The antibody Fv described here covered a mostly helical surface of Alba, an archaeal DNA/RNA-binding protein. Leucine, isoleucine, valine, methionine and tyrosine side chains made much of that surface hydrophobic, with charged and polar residues around it. All structures and changes in binding were predicted by computation, and none was measured.

Alba sequence: MAEVVESKEDENKKSGLQTIYVGTKPLIRYVMAAIALYLNERPNKLKIAARGRAISRAVDVAEVLRTLYLKGILDVEDVKIHTDRIEDKKSPGKTDRVSSMEILLRKKEEVLQRKQS

Starting Fv: VH: EVQLQESGPSLVKPSQTLSLTCSVTGDSVSSGLWSWIRKFPGNKLEYMGYIFRRGSTYYHPSLKSRISITRDTSKNQHYLQLSSVTTEDTATYYCANGILAYWGEGTLVTVSA VL: DIVLTQSPATLSVTPGDSVSLSCRASQSNTVFGHWYQQKSHESPRLLIKYTNILESGIPSRFSGSGSGTDFTLSINSVETEDFGMYFCQQMGPDYSTFGGGTKLEIK

In silico complex, binder last:
Amino acid sequence: MAEVVESKEDENKKSGLQTIYVGTKPLIRYVMAAIALYLNERPNKLKIAARGRAISRAVDVAEVLRTLYLKGILDVEDVKIHTDRIEDKKSPGKTDRVSSMEILLRKKEEVLQRKQS
Amino acid sequence: EVQLQESGPSLVKPSQTLSLTCSVTGDSVSSGLWSWIRKFPGNKLEYMGYIFRRGSTYYHPSLKSRISITRDTSKNQHYLQLSSVTTEDTATYYCANGILAYWGEGTLVTVSA
Amino acid sequence: DIVLTQSPATLSVTPGDSVSLSCRASQSNTVFGHWYQQKSHESPRLLIKYTNILESGIPSRFSGSGSGTDFTLSINSVETEDFGMYFCQQMGPDYSTFGGGTKLEIK
Repeated sequence: MAEVVESKEDENKKSGLQTIYVGTKPLIRYVMAAIALYLNERPNKLKIAARGRAISRAVDVAEVLRTLYLKGILDVEDVKIHTDRIEDKKSPGKTDRVSSMEILLRKKEEVLQRKQS
Repeated sequence: EVQLQESGPSLVKPSQTLSLTCSVTGDSVSSGLWSWIRKFPGNKLEYMGYIFRRGSTYYHPSLKSRISITRDTSKNQHYLQLSSVTTEDTATYYCANGILAYWGEGTLVTVSA
Repeated sequence: DIVLTQSPATLSVTPGDSVSLSCRASQSNTVFGHWYQQKSHESPRLLIKYTNILESGIPSRFSGSGSGTDFTLSINSVETEDFGMYFCQQMGPDYSTFGGGTKLEIK
């Protein structure tokens, strides 16, 4: 099932940090969502986040953006790992521990230089 | 530096399957997205489709019943197959990377009886 | 599907002129505005990506702009090497489409 992205995205817009939450969709869908977010909002930083088995896909998203689609534009600034508590889908009311990862992408210094289009 | 080169027959008969190879150096076909594009007489470009990480593919809707894009990671090649060709498939065929920054030299394929 | 309409179909100019080439999308999309040059007997060459980002190695006389459904490639002071075909492209979530092209030719 698709991740609940909109409410987290709204908070990130207010804070100036935009996040793509990677779940179970095909890899290319997250890549295109990240490209669209970058092009429409031109944020200085962009976060790719995932939990559990989706972490590998999040790394793929970040690397394809860095090395292909947004090559020369974004680079990986930081990677953070955590343990989160989430509701168990098969046992409602019970929480489970899951690994999570956040990958922070940042505009390269050349792109950050002030220039008017 | 990424380089791409198309190879395959230059003449194909109607109703046959057109098969082309793209050989890639300077990058791995298992990483990223790899595309096929064709240019018809009269300078019209058509994006045919791509193969992406883990082997997923996307095809132009008009070609979906006839096209197959595959790869061989051990040879660092990807392939185009287009079945049931007609003279309307006569075009120069290009392979390219997913952002179309690197293109092959192109190969003209003529479909003629 | 998104249809890209390029205009004019042919643009005849003298070297030194400044020109603009138009690309209009049939509907708004979230990823588009790539521009390519193709000279006779050559492969297409990426000029502008993502509406207004100049590809590395492309002369600064090329620039791109646009929003919504309307996109423009501008060439300041056309040089003799610039004559040829110009194509716009959009990238959708699943696949991409090209415009019909504009031929830039010497007057």

Numbering is sequential along each chain. Antibody positions are marked VH or VL, and unmarked residues belong to Alba. Each variant was compared with the parent, the best design up to that point.

## Variant 1: VH L33Y, VH I99K and VL D94Q

VH L33 in CDR-H1 packed against Y69, VH I99 in CDR-H3 against L68 and Y69, and VL D94 in CDR-L3 formed a salt bridge with R29. With all three replaced, the variant scored far below the starting design and was discarded. It could not be placed reliably on Alba. A lysine charge beside L68 and Y69 was a plausible liability, but so were the bulkier tyrosine and the loss of the acidic group.

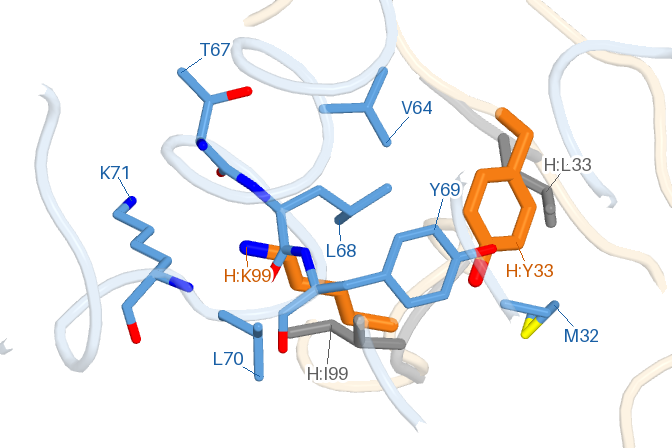
VH L33Y and VH I99K are laid onto the parent's pose near L68 and Y69, with old side chains gray, new ones orange and Alba residues blue. The close-ups each come from a single predicted structure, whose polar contacts are dashed; some don't hold up in repeat predictions, and the text doesn't count them.

## Variant 2: VH Y50E, VH R53K and VL N52S

In CDR-H2, VH Y50 grazed I28, while VH R53 lay against D60 and formed a salt bridge with it. VL N52 in CDR-L2 just reached R42. Predicted affinity fell sharply, and the parent was kept. Again no dependable pose emerged. Glutamate near the hydrophobic I28 may have been costly, although no change was tested alone.

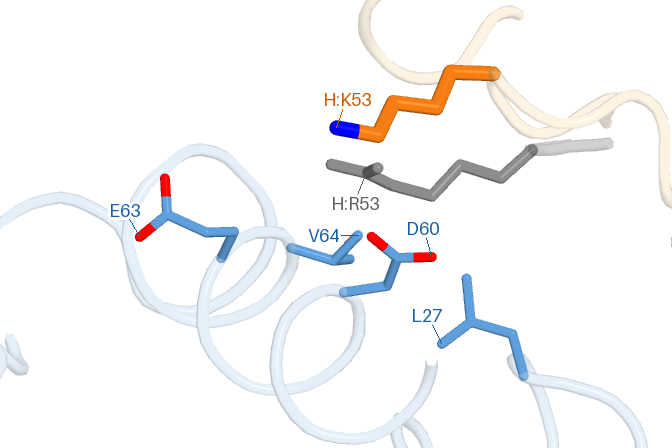
VH R53K is shown with L27, D60, E63 and V64.

## Variant 3: VH I99M, VL V31K and VL F32L

VH I99 rested on L68 and Y69. In CDR-L1, VL V31 brushed M32 and A36, and VL F32 had no persistent contact. This variant was a better predicted binder and became the parent.

VH M99 retained L68 and Y69, VL L32 now packed against I35, and VL K31 made no lasting contact. VH Y50 also settled onto I28. Broader hydrophobic packing probably helped, but the gain belonged to the three changes as a set.

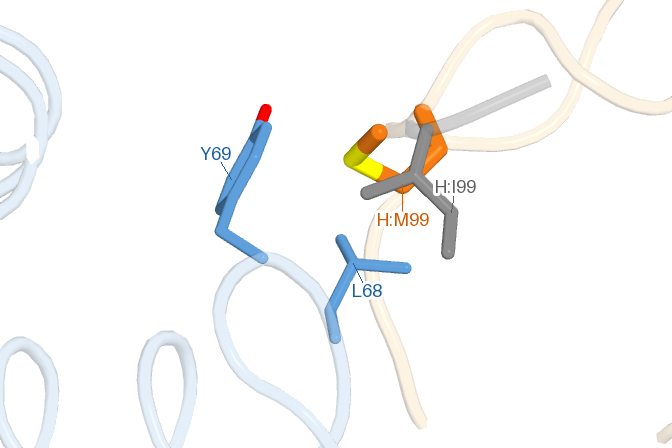
VH I99M is shown with L68 and Y69.

## Variant 4: VL M91E

VL M91 in CDR-L3 packed against both M32 and Y69. The modelled interface deteriorated with glutamate there, so methionine stayed. VL E91 reached M32 but not Y69, the pose shifted, and VH Y50 lost its packing on I28. A carboxylate is expensive to remove from water, and this largely nonpolar site probably offered little in return.

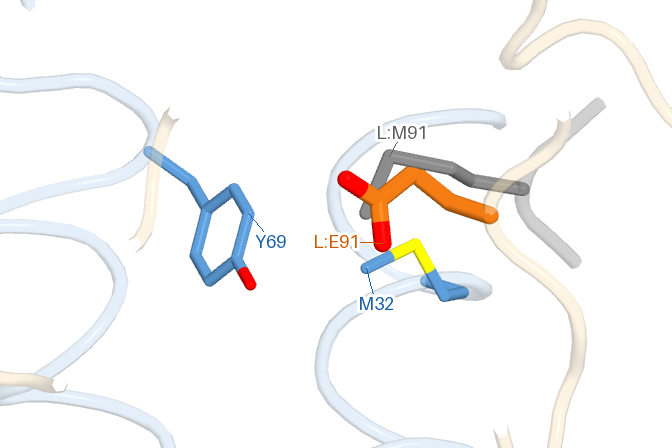
VL M91E is shown with M32 and Y69.

## Variant 5: VH Y58W, VL G92L and VL D94W

VH Y58 in CDR-H2 lay against I28. In CDR-L3, VL G92 skimmed M32, and VL D94 by now made only slight contact with R29. The combination was predicted to impair binding and was dropped.

VL L92 packed on M32, VL W94 on R29, and the unchanged VL P93 on I28 and M32. However, VH W58 did not hold I28, and VL M91 lost Y69. The added bulk may have bought new contacts at the expense of more useful ones.

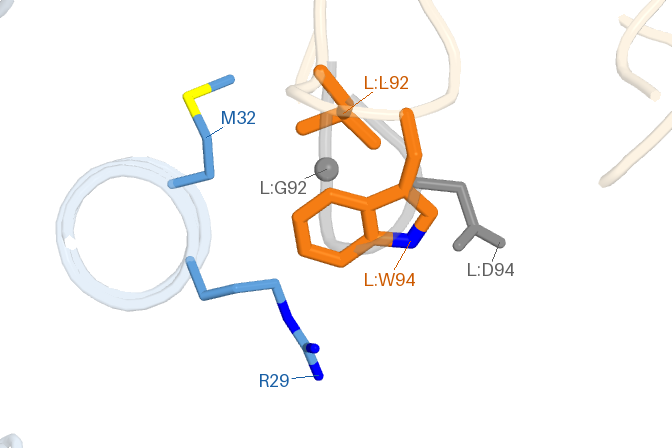
VL D94W and VL G92L are shown with R29 and M32.

## Variant 6: VH G32N

VH G32 in CDR-H1 had no regular contact with Alba. Asparagine left predicted affinity essentially unchanged and was not adopted. The new side chain only brushed L68, which suggested room for it but little to gain.

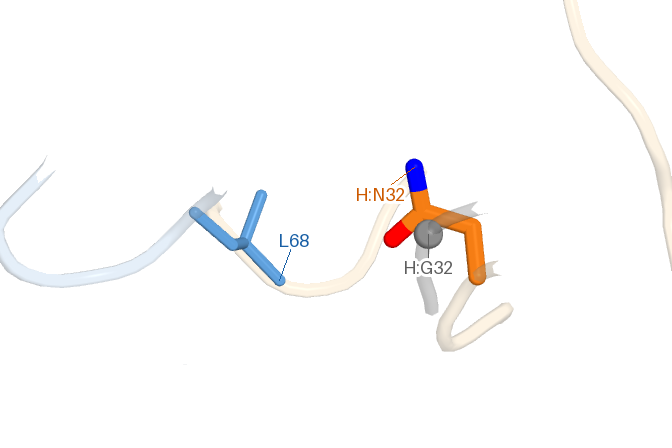
VH G32N is shown with L68.

## Variant 7: VL G33L

VL G33 in CDR-L1 likewise made no sustained contact. The leucine variant scored above the parent and replaced it.

VL L33 did not engage Alba either. Instead, VH R53 gained packing against L27 and V64, while VH Y50 lost it against I28. The effect therefore appeared indirect. Leucine restricts the backbone more than glycine and may have steadied the loop, though the contacts did not establish a mechanism.

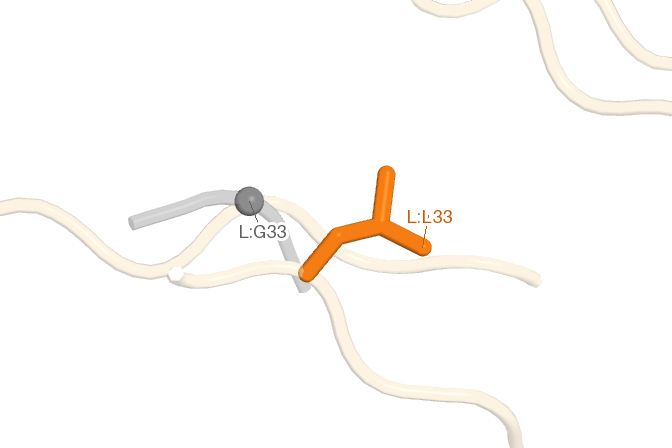
VL G33L is shown with no Alba residue close enough to be drawn.

## Variant 8: VH G98Y

VH G98 in CDR-H3 lightly touched L68 and Y69. The tyrosine variant was a poorer predicted binder, and glycine was retained. VH Y98 packed against L68, but VH F52 lost I28, and VH R53 lost L27 and V64. The large ring may have held the VH domain away from Alba, disturbing the packing of CDR-H2.

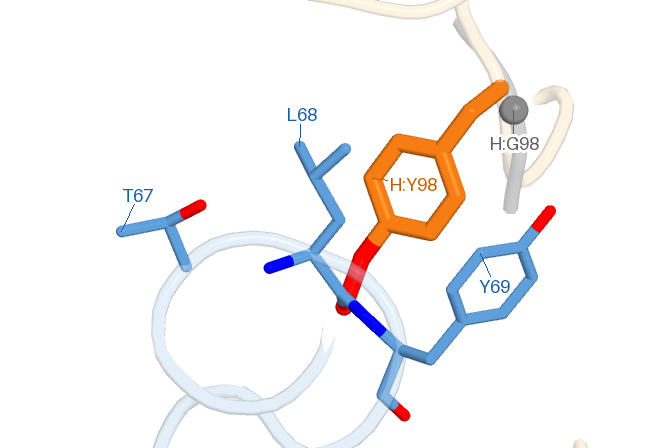
VH G98Y is shown with T67, L68 and Y69.

## Variant 9: VH G32N with VL L33 present

VH G32, still without a stable contact, was changed to asparagine in the newer parent. The variant scored about level with that parent and was not carried forward. This time VH N32 hydrogen-bonded to T67 and packed against L68. A new hydrogen bond replaces bonds to water, which may explain why closer contact brought no clear benefit.

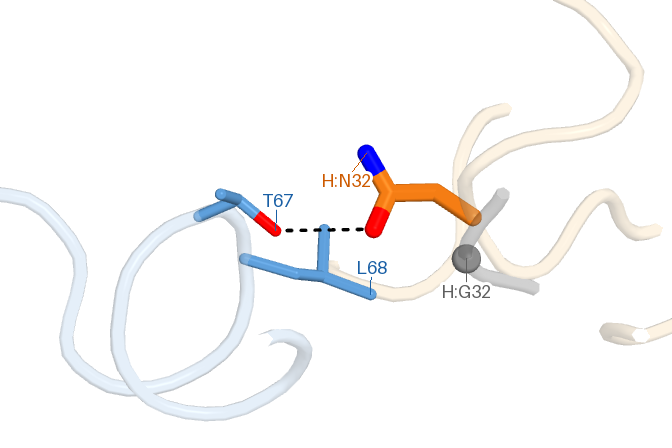
VH G32N is shown with T67 and L68.

## Variant 10: VH N97Q

VH N97 in CDR-H3 made glancing contact with L68. Lengthening it by a methylene group lowered predicted affinity, and the change was rejected.

VH Q97 still only grazed L68, but its neighbours' contacts changed. VH M99 left L68, packed against I28 and formed a backbone hydrogen bond to Y69, while VH L100 also packed on Y69. These additions apparently did not compensate for disturbing the loop's fit against L68.

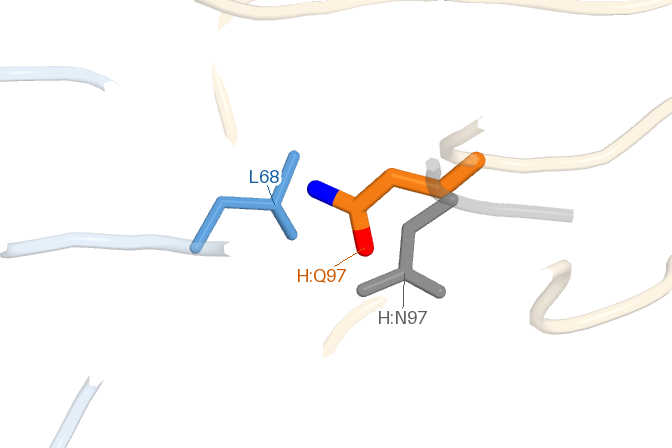
VH N97Q is shown with L68.

## Variant 11: VH F52M

VH F52 in CDR-H2 spanned L27, I28 and V64. Methionine made no appreciable difference to predicted binding, and the parent stood. VH M52 kept only the packing on L27. A flexible hydrophobic chain evidently could stand in for the ring, although the contacts did not explain why the smaller footprint cost so little.

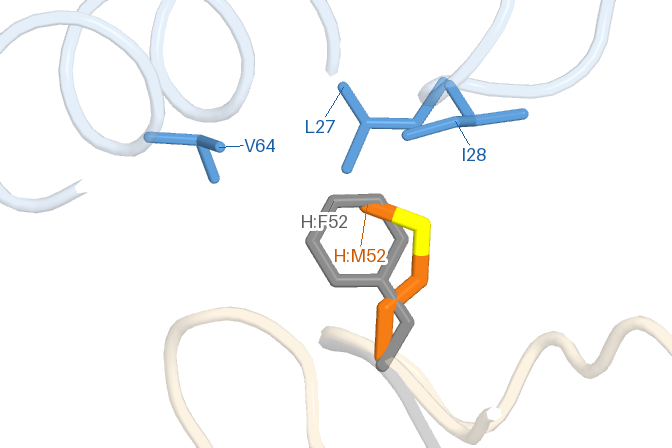
VH F52M is shown with L27, I28 and V64.

## Variant 12: VH R53L

VH R53 packed against L27, D60 and V64 and was salt-bridged to D60. Leucine was predicted to improve binding, and this variant became the parent.

VH L53 packed on L27 and D60, giving up V64 and the salt bridge. Neighbouring VH R54 still paired with D60, so the arginine at VH 53 may have been electrostatically dispensable. Leucine could cover L27 with less cost in desolvation and side-chain flexibility.

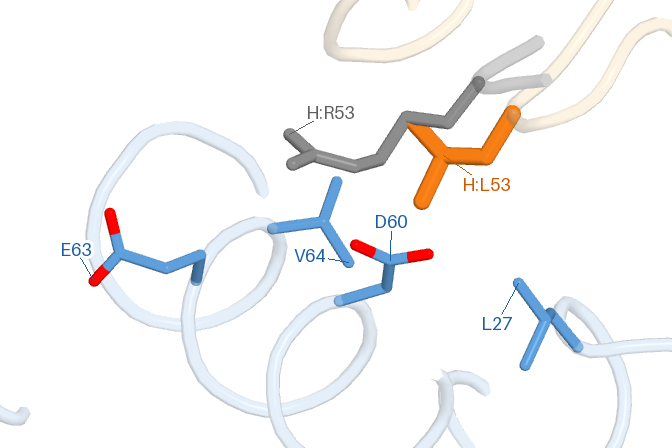
VH R53L is shown with L27, D60, E63 and V64.

## Variant 13: VL L32W

VL L32 sat against I35. With tryptophan in its place the modelled interface deteriorated greatly, and leucine was kept. VL W32 contacted M32, I35 and A36, but CDR-L3 lost packing: VL M91 with Y69, and VL P93 with I28 and M32. The indole probably acted as a wedge, enlarging its own contact while displacing the neighbouring loop.

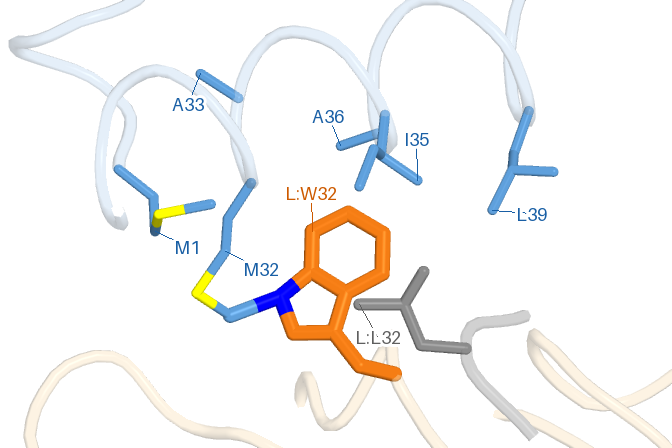
VL L32W is shown with M32, I35, A36 and nearby residues.

## Variant 14: VL P93A

VL P93 in CDR-L3 packed against I28 and M32. The alanine variant was a comparable predicted binder and did not displace the parent. VL A93 retained M32 but not I28, suggesting that neither the proline ring nor its contact with I28 was essential.

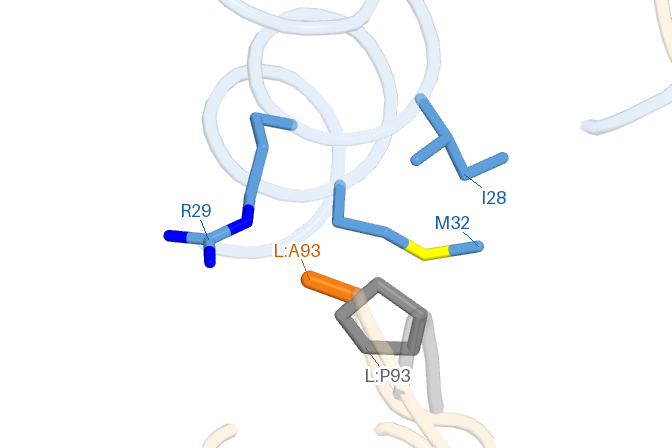
VL P93A is shown with I28, R29 and M32.

## Variant 15: VL I53V

VL I53 in CDR-L2, which had packed on I73 in the starting design, now only just reached it. Removing one methyl group caused a large fall in predicted affinity, and isoleucine was retained.

VL V53 had no consistent contact, and across the interface VH R54 lost its hydrogen bond to S56. The isoleucine may have helped set the orientation of the whole Fv, but its slight contact alone did not account for so large an effect.

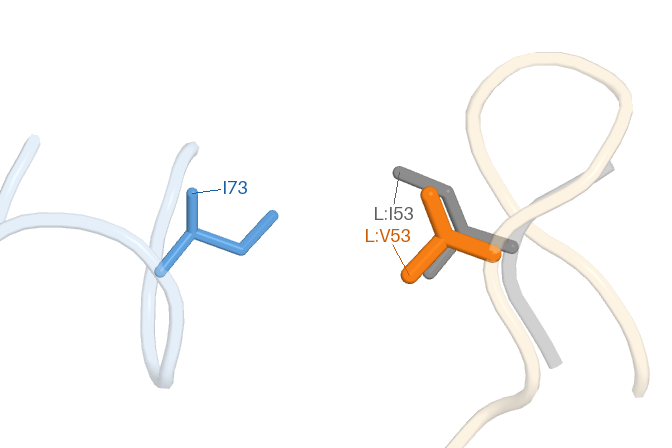
VL I53V is shown with I73.

## The resulting design

The best design was variant 12, carrying VH R53L, VH I99M, VL V31K, VL F32L and VL G33L. It scored far above the starting Fv, and its interface was modelled with moderate confidence.

Final Fv: VH: EVQLQESGPSLVKPSQTLSLTCSVTGDSVSSGLWSWIRKFPGNKLEYMGYIFLRGSTYYHPSLKSRISITRDTSKNQHYLQLSSVTTEDTATYYCANGMLAYWGEGTLVTVSA VL: DIVLTQSPATLSVTPGDSVSLSCRASQSNTKLLHWYQQKSHESPRLLIKYTNILESGIPSRFSGSGSGTDFTLSINSVETEDFGMYFCQQMGPDYSTFGGGTKLEIK

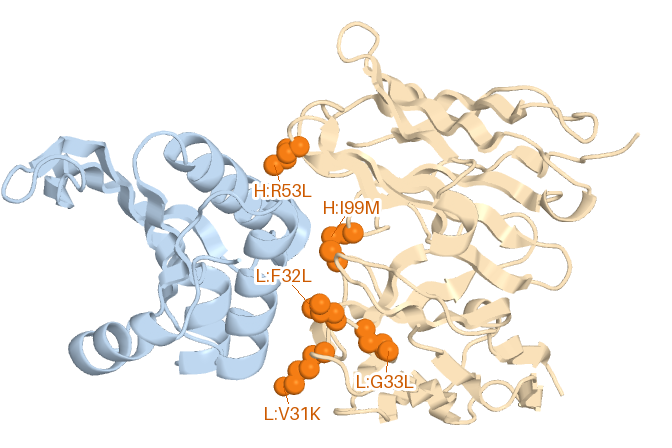
The final complex is shown with Alba pale blue, the Fv pale orange and the side chains that differ from the start as orange spheres.

## What this surface of Alba wants

The predictions favored hydrophobic side chains of moderate size across the interface. Y69 was the hub, contacted by VH M99, which also covered L68, by VL M91, which also covered M32, and by VL Y50. That tyrosine packed on I35 and L39 and hydrogen-bonded to the Y69 backbone, though it was never varied. VL L32 added packing on I35, and proline or alanine at VL 93 covered M32.

Beside L27, the predictions accepted phenylalanine or methionine at VH 52 and preferred leucine to arginine at VH 53. VH R54, also unvaried, supplied the polar contacts to S56 and D60. Leucine at VL 33 and isoleucine at VL 53 were favored despite little or no direct contact.

The predictions disfavored an acidic side chain at VL 91, large aromatic rings at VH 98 and VL 32, a longer amide at VH 97 and a shorter side chain at VL 53. New contacts were generally not worth having when they cost the existing packing on L68, Y69 or the patch around L27 and I28.